Target, a bacterial single-stranded DNA-binding protein: MQKGSVNKVVLIGHLGGNPESRFTPSGAAVANFTLATNESWKDSNGEIQDKTEWHRCVMFGKSAELAGDLLKKGQLIYTEGKLQTRNWEDNNGVKRYTTEVVCEQFTMLGRKMESNNSPSQPMNQQNAGPSTEEIDDDLPF

Starting antibody Fv: VH: QVQLVQSGAEVKKPGSSVKVSCKASGGFSSNIGVSWVRQAPGQGLEWMGGIGRYSKRTNYAQKFQGRVTITADESSAYMELSSLRSEDTAVYYCATEDGYKPTNSLAYWGQGTLVTVSS VL: DIQMTQSPSTLSASVGDRVTITCRASQNIDDELAWYQQKPGKAPNLLIYKASNLHTGVPSRFSGSGSGTEFTLTISSLQPDDLATYYCQQGYNLYTFGQGTKVEVK

The predicted pose of the binder on its target:
């Protein structure tokens, strides 16, 4: 970023599964998870089309510990970070590439619906969660 | 880019202990794991152990378990090796994992601290 | 402990040669292997992480390959600046270094 370019990713989406948590050999925490983002549109025939993009996310250190402790499959989060691409060889010796989002922070999003007069802060929520959730819009910077 | 500066060379007698410090420019972040690696004269690299900055979790190589203690504060990491023997004569490096890359590798290294154990 | 064995222990090569160094793990370590370069009197420098990924600022003549138990560091055209000792390191379970490979000029 300080070298005259920008590498920044901002996502709002739902976890595809519980984070996979581990520690590095030095003892720093690492968490891996996938994040789904959805879009819909009408095609030229008037039919509704949907597309889900899956993002491979990794967190390191403090954020990783919090993610492992707090996040579950289906949780809606805001996250920001940067892209990193790594290469590897498959069984046939062919060079392959994997791009990950290295998340620097996250914010859990949710709307708590305590009554029929709830605030207009809609929040995407998985069916496995509690019925009372609230959107938390404080974005870390 | 993290810059690591270690404390100066030390001469120690057998049976004593040594504490080597490692300071990160601008301090260590909670996202960085810090490890200690030593190298005896003419020998290869030997990982001793490490500490997670936020978790305070420590891991030690089996060879050093019971003799090494690794600690950290906001700006520095420390390695203390007790019951020194002549075989502990080595250069001791601190090195950090990259807080922005999901790798198990030591991306940044201090300049090293020579510890000489002689009678 | 996971043992890491490098071969050869010492290698003589001329400037311009292709150099290959092998590292074998005592058990499967997936792709959790790093390569380091160390020049005399200096700290090691990270070259390769996750078997095949160049660390920032490392010249493209360096490459890594392998998975499982056998890994290779290749220098496609040896330069004078590449004369050093090279170490592999597994990060699958704690850290363990190989014994090193010294690259010398013929």
């Amino acid at each position: 970023m300080q070298k005259g370019s920008v590498n920044k990713v901002v996502l709002i989406g739902h976890l595809g599964g519980n984070p996979e948590s581990r520690f590095t050999p030095s003892g720093a925490a690492v968490a891996n998870f996938t994040l789904a983002t959805n879009e819909s549109w009408k095609d030229s025939n008037g039919e509704i089309q949907d597309k889900t993009e899956w993002h491979r996310c990794v967190m390191f250190g403090k954020s990783a510990e919090l993610a492992g402790d707090l996040l579950k499959k289906g949780q809606l989060i805001y996250t920001e970070g940067k892209l990193q691409t790594r290469n590897w060889e498959d069984n046939n010796g062919v060079k392959r590439y994997t791009t990950e989002v290295v998340c620097e922070q996250f914010t859990m999003l949710g709307r708590k619906m305590e009554s029929n007069n709830s605030p207009s802060q809609p929040m995407n929520q998985q069916n496995a969660g509690p019925s009372t959730e609230e959107i938390d819009d404080d974005l870390p910077f | 880019q993290v810059q690591l500066v270690q404390s100066g060379a030390e001469v120690k007698k057998p049976g004593s202990s040594v504490k080597v410090s490692c300071k990160a420019s601008g301090g260590f972040s909670s996202n960085i794991g810090v490890s200690w690696v030593r190298q005896a004269p003419g020998q290869g690299l030997e990982w001793m152990g490490g500490i997670g900055r936020y978790s305070k979790r420590t891991n030690y190589a089996q060879k050093f378990q019971g003799r090494v203690t690794i600690t950290a504060d906001e700006s520095s990491a420390y390695m203390e090796l007790s019951s020194l023997r002549s075989e502990d004569t080595a250069v001791y490096y601190c090195a950090t994992e990259d807080g922005y890359k999901p790798t198990n590798s030591l991306a940044y290294w201090g300049q090293g601290t020579l510890v000489t154990v002689s009678s | 402990d996971i043992q890491m064995t490098q071969s050869p222990s010492t290698l003589s090569a001329s400037v311009g040669d292709r150099v290959t160094i092998t590292c074998r793990a005592s058990q499967n370590i997936d792709d959790e292997l790093a390569w380091y370069q160390q020049k005399p009197g200096k700290a090691p420098n990270l070259l390769i992480y996750k078997a095949s990924n160049l660390h920032t600022g490392v010249p493209s003549r360096f490459s890594g390959s392998g998975s499982g138990t056998e890994f290779t560091l290749t220098i496609s055209s040896l330069q004078p600046d590449d004369l050093a000792t090279y170490y592999c390191q597994q990060g699958y379970n704690l850290y363990t270094f190989g014994q090193g490979t010294k690259v010398e000029v013929k």

HC and LC mark residues of the antibody's heavy and light chains, numbered sequentially along each chain. Every structure and binding verdict here comes from a computed model of the interface, not from measurement.

The site centers on a turn between two strands, target T24 to G27, which hydrogen-bonds with HC S35, I51, G52, S55, N59 and E97. The HC also reaches target F60, K82 and Q84, and a helix bearing K62 and E65. The LC meets target P25, R86 and N87. Each mutant is built on, and compared with, the working design, meaning the best one so far.

## Mutant 1: HC K101->E

HC K101, in CDR-H3, rests against target Q84, and this swap reverses its charge. Predicted binding is reduced, so the lysine stays.

The glutamate hydrogen-bonds to target Q84 and lies against F60. Elsewhere, contacts form with target E65 and V30, while HC E97 loses part of its hold on target S26. These mixed changes do not clearly explain the result.

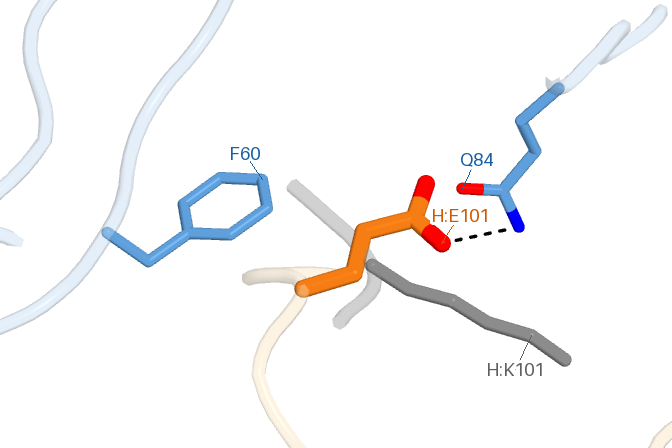
HC K101->E beside target F60 and Q84, with the old side chain gray, the new one orange and target residues blue. Dashes in these pictures mark polar contacts in a single prediction; the text goes by what most predictions agree on, which may be fewer bonds.

## Mutant 2: LC D31->H and Y92->G

LC D31, in CDR-L1, forms a salt bridge with target R86, while LC Y92, in CDR-L3, makes no lasting contact. Predicted affinity falls sharply, and neither swap is kept.

The antibody can no longer be placed reliably on the target. Losing the salt bridge or loosening CDR-L3 with a glycine could be responsible, but this mutant cannot separate the two.

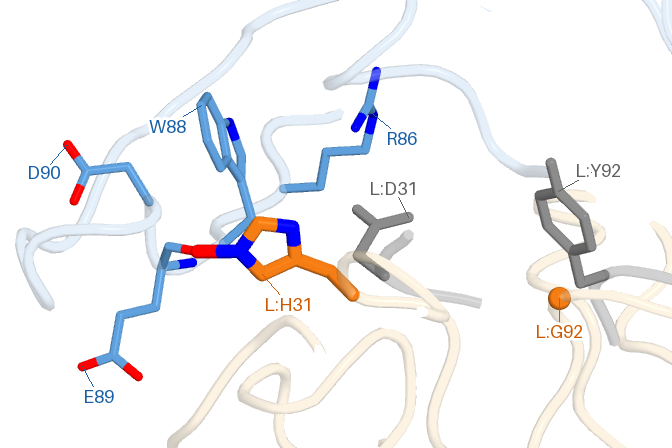
LC D31->H and Y92->G, with target R86, W88, E89 and D90.

## Mutant 3: HC V34->Q and Y54->Q

HC V34, in CDR-H1, only grazes target S26, whereas HC Y54, in CDR-H2, lies against K62 and E65 of the target helix. The pair is predicted to bind worse and is dropped.

HC Q34 remains a marginal contact. HC Q54 touches target K62 and hydrogen-bonds to its backbone, but no longer packs against E65. A flexible amide may cover the helix less well than a broad ring, though either swap could be at fault.

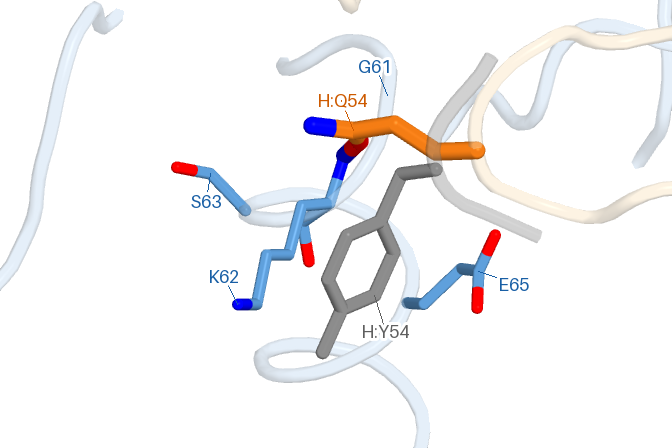
HC Y54->Q, with target G61, K62, S63 and E65.

## Mutant 4: HC V34->F and Y54->A

Here HC V34, at the fringe of target S26, grows, and HC Y54 gives up the ring that covers target K62 and E65. Predicted binding is weaker, and the starting design stands.

HC F34 gains no contact, and HC A54 reaches only target K62. That fits a role for the ring, although the bulk added at HC 34 may also matter.

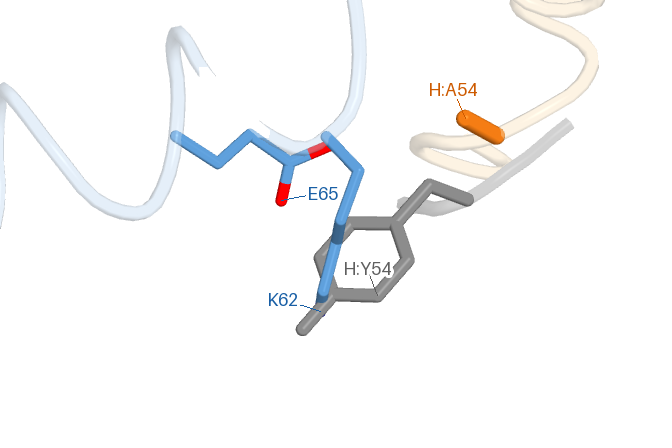
HC Y54->A, with target K62 and E65.

## Mutant 5: HC R53->I

HC R53 sits in CDR-H2 without consistently touching the target. The swap is predicted to be beneficial and enters the working design.

The isoleucine makes no stable contact either. HC E97 even loses some contact with target S26, and HC K101 comes away from target Q84, so contacts do not explain the gain. An indirect effect on loop shape or charge is possible.

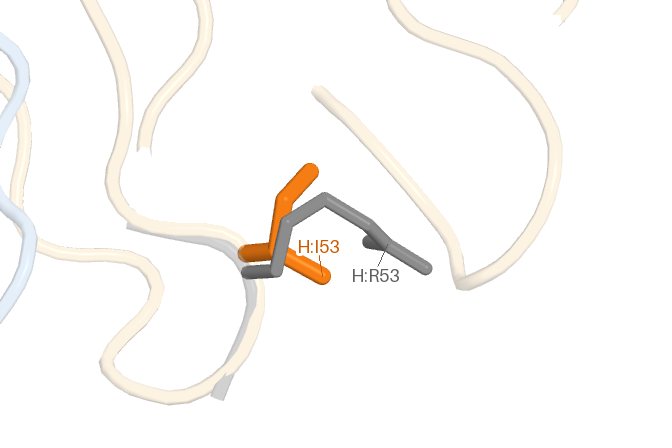
HC R53->I, with no target residue near enough to draw.

## Mutant 6: HC G33->V

HC G33, in CDR-H1, brushes target S26 and A28. With valine there, predicted binding is far weaker, so the glycine is retained.

No trustworthy bound arrangement emerges. A branched side chain probably crowds the target turn, or prevents a backbone shape that glycine allows.

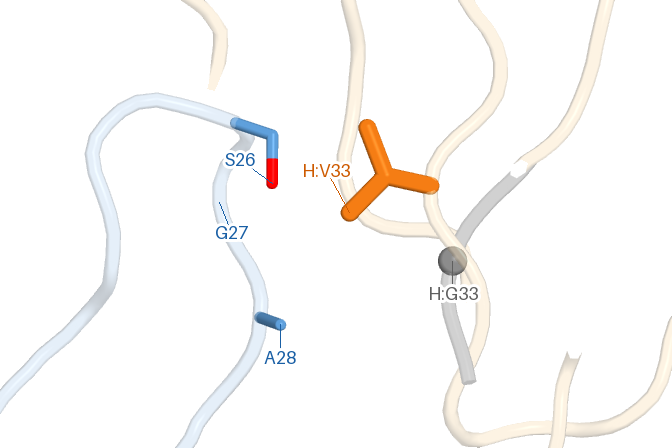
HC G33->V, with target S26, G27 and A28.

## Mutant 7: HC S30->E

HC S30, in CDR-H1, is just within reach of target G61 and K62. Predicted binding is essentially unchanged, and the serine stays.

The glutamate touches the same residues just as lightly and forms no salt bridge with target K62. At this edge of the interface, both charges may simply remain solvated.

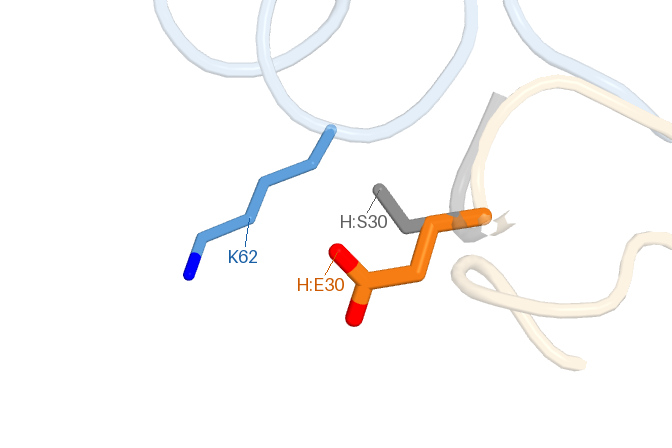
HC S30->E, with target K62.

## Mutant 8: HC N104->F

HC N104, in CDR-H3, leans on target P25. Predicted affinity rises with phenylalanine, which joins HC I53 in the working design.

The ring spreads across target R22, T24, P25 and V30. Around it, framework HC W47 meets target P25, LC E32 forms a salt bridge with target R22, and LC K50 no longer sits near the like charge of target R86. The likely reason for the gain is that a large nonpolar ring buries a patch that asparagine covers only in part.

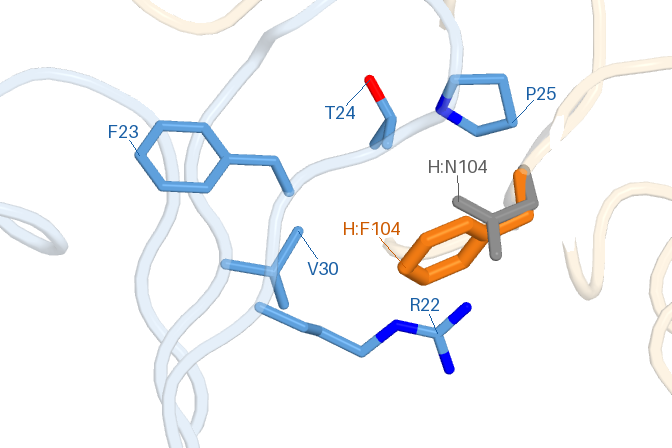
HC N104->F, with target R22, F23, T24, P25 and V30.

## Mutant 9: HC Y54->R

HC Y54, which lies across target K62 and E65, now changes alone. The swap is predicted to be deleterious and is not kept.

Arginine still touches both residues and adds a salt bridge to target E65, but it brings positive charge close to K62. Together with mutants 3 and 4, this suggests that the helix suits an uncharged aromatic ring, which can cover both side chains while repelling neither.

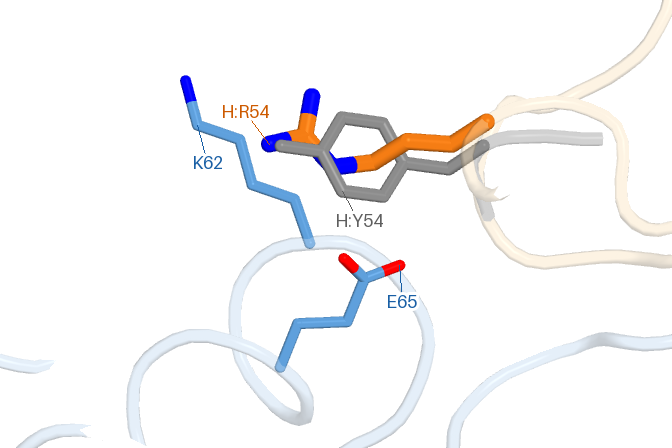
HC Y54->R, with target K62 and E65.

## Mutant 10: HC I51->R

HC I51, in CDR-H2, shares a backbone-to-backbone hydrogen bond with target S26. Arginine is predicted to be neutral, leaving the working design as it is.

The bond survives, and new contacts from other HC residues to target G61 and F23 bring no clear benefit. The position probably tolerates the swap because it engages the target through its main chain.

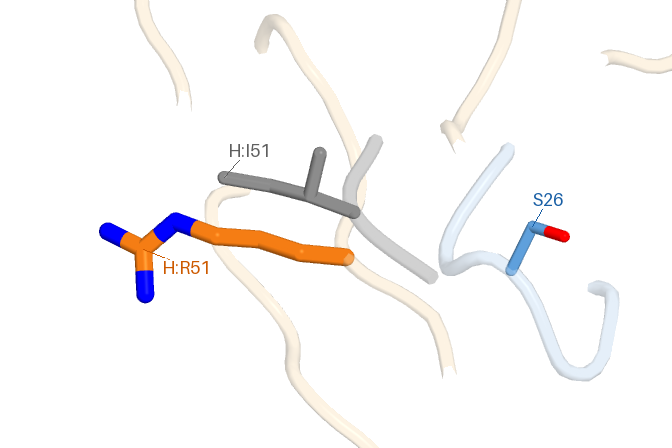
HC I51->R, with target S26.

## Mutant 11: HC S55->T and E97->L

HC S55, in CDR-H2, hydrogen-bonds to the backbone of target G27, and HC E97, in CDR-H3, to target T24 and S26. Predicted binding is greatly reduced, and both swaps are discarded.

The modelled complex is too uncertain to read contacts from. Leucine cannot replace the glutamate's hydrogen bonds, making it the likelier cause, but threonine's extra methyl group is not ruled out.

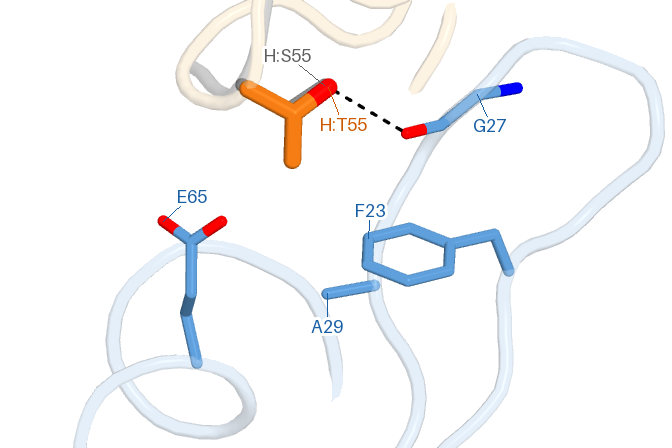
HC S55->T, with target F23, G27, A29 and E65.

## Mutant 12: HC S30->E

This swap returns with HC F104 in place, and HC S30 still skims target G61 and K62. Predicted affinity holds about level, so the serine remains.

The glutamate again makes only glancing contact, although HC P102 now settles against target V30. HC 30 seems too peripheral for this charge to matter.

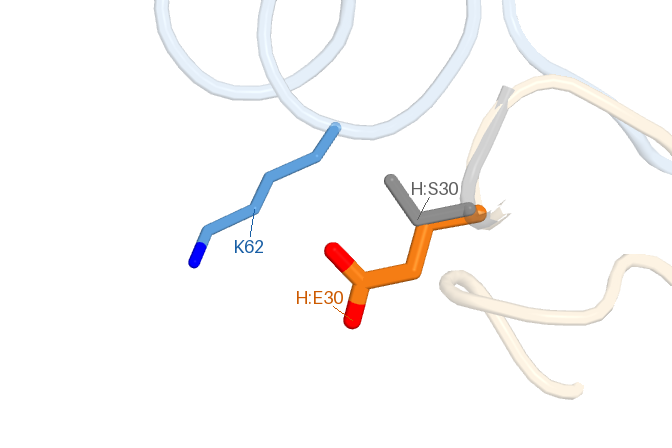
HC S30->E beside target K62.

## Mutant 13: LC D31->H and L94->A

By now LC D31 has lost its salt bridge and only brushes target R86 and W88. LC L94, in CDR-L3, grazes target P25. Predicted binding is improved, and both swaps are carried forward.

LC H31 packs against target W88 and hydrogen-bonds to the backbone of E89, while LC A94 stays marginal. HC Y100 gains a backbone hydrogen bond to target K82, and HC P102 meets target V30. The histidine's contacts offer a plausible reason, but the credit belongs to the pair.

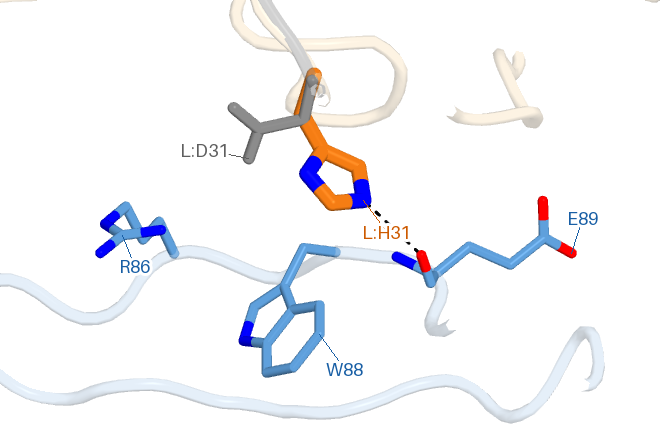
LC D31->H, with target R86, W88 and E89.

## Mutant 14: LC Y92->G

LC Y92 still has no persistent contact with the target. Predicted binding is about the same without its ring, and the swap is not adopted.

The glycine just reaches target P25. Both swaps of mutant 2 are now present without that mutant's steep predicted loss, which suggests that their effect depends on the rest of the interface.

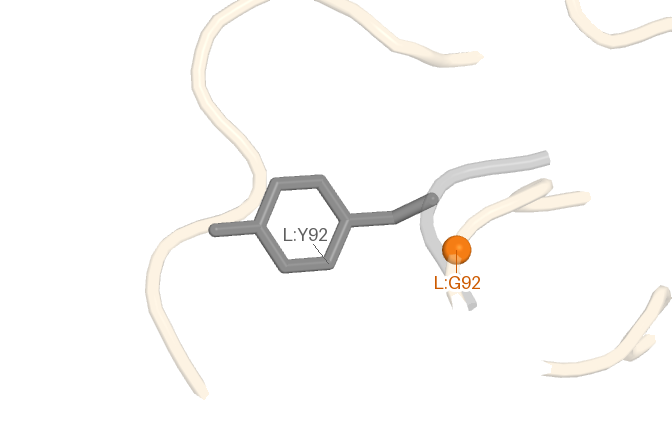
LC Y92->G, with no target residue close enough to show.

## What the target favors

The best design overall is mutant 13: VH: QVQLVQSGAEVKKPGSSVKVSCKASGGFSSNIGVSWVRQAPGQGLEWMGGIGIYSKRTNYAQKFQGRVTITADESSAYMELSSLRSEDTAVYYCATEDGYKPTFSLAYWGQGTLVTVSS VL: DIQMTQSPSTLSASVGDRVTITCRASQNIDHELAWYQQKPGKAPNLLIYKASNLHTGVPSRFSGSGSGTEFTLTISSLQPDDLATYYCQQGYNAYTFGQGTKVEVK

It carries HC R53->I, HC N104->F, LC D31->H and LC L94->A. It is predicted to bind far better than the start, with a confidently modelled interface.

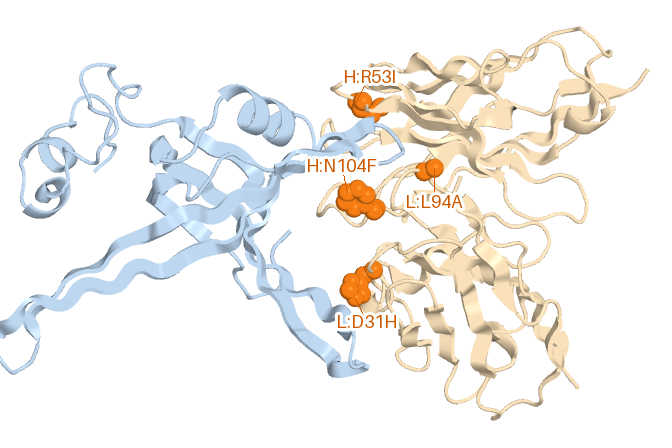
The whole final complex, with the target pale blue, the antibody pale orange and side chains that differ from the start as orange spheres.

The predictions favor a close, polar fit around target T24 to G27: glycine at HC 33, and hydrogen bonds from HC S35, S55, N59 and E97 and the backbone of HC 51 and 52. They favor aromatic rings on either side, with phenylalanine at HC 104 over target P25 and V30, and tyrosine at HC 54 over target K62 and E65. Isoleucine is preferred to arginine at HC 53, for reasons the contacts leave open.

On the LC, the favored design pairs E32 with target R22 and bonds S52 and N53 to target N87. It also sets LC H31 against target W88, a swap predicted to help when made together with LC L94->A.

The predictions argue against valine at HC 33, arginine at HC 54, glutamate at HC 101 and, less certainly, a nonpolar residue at HC 97. Adding a charge with glutamate at HC 30 or arginine at HC 51 brings no predicted gain.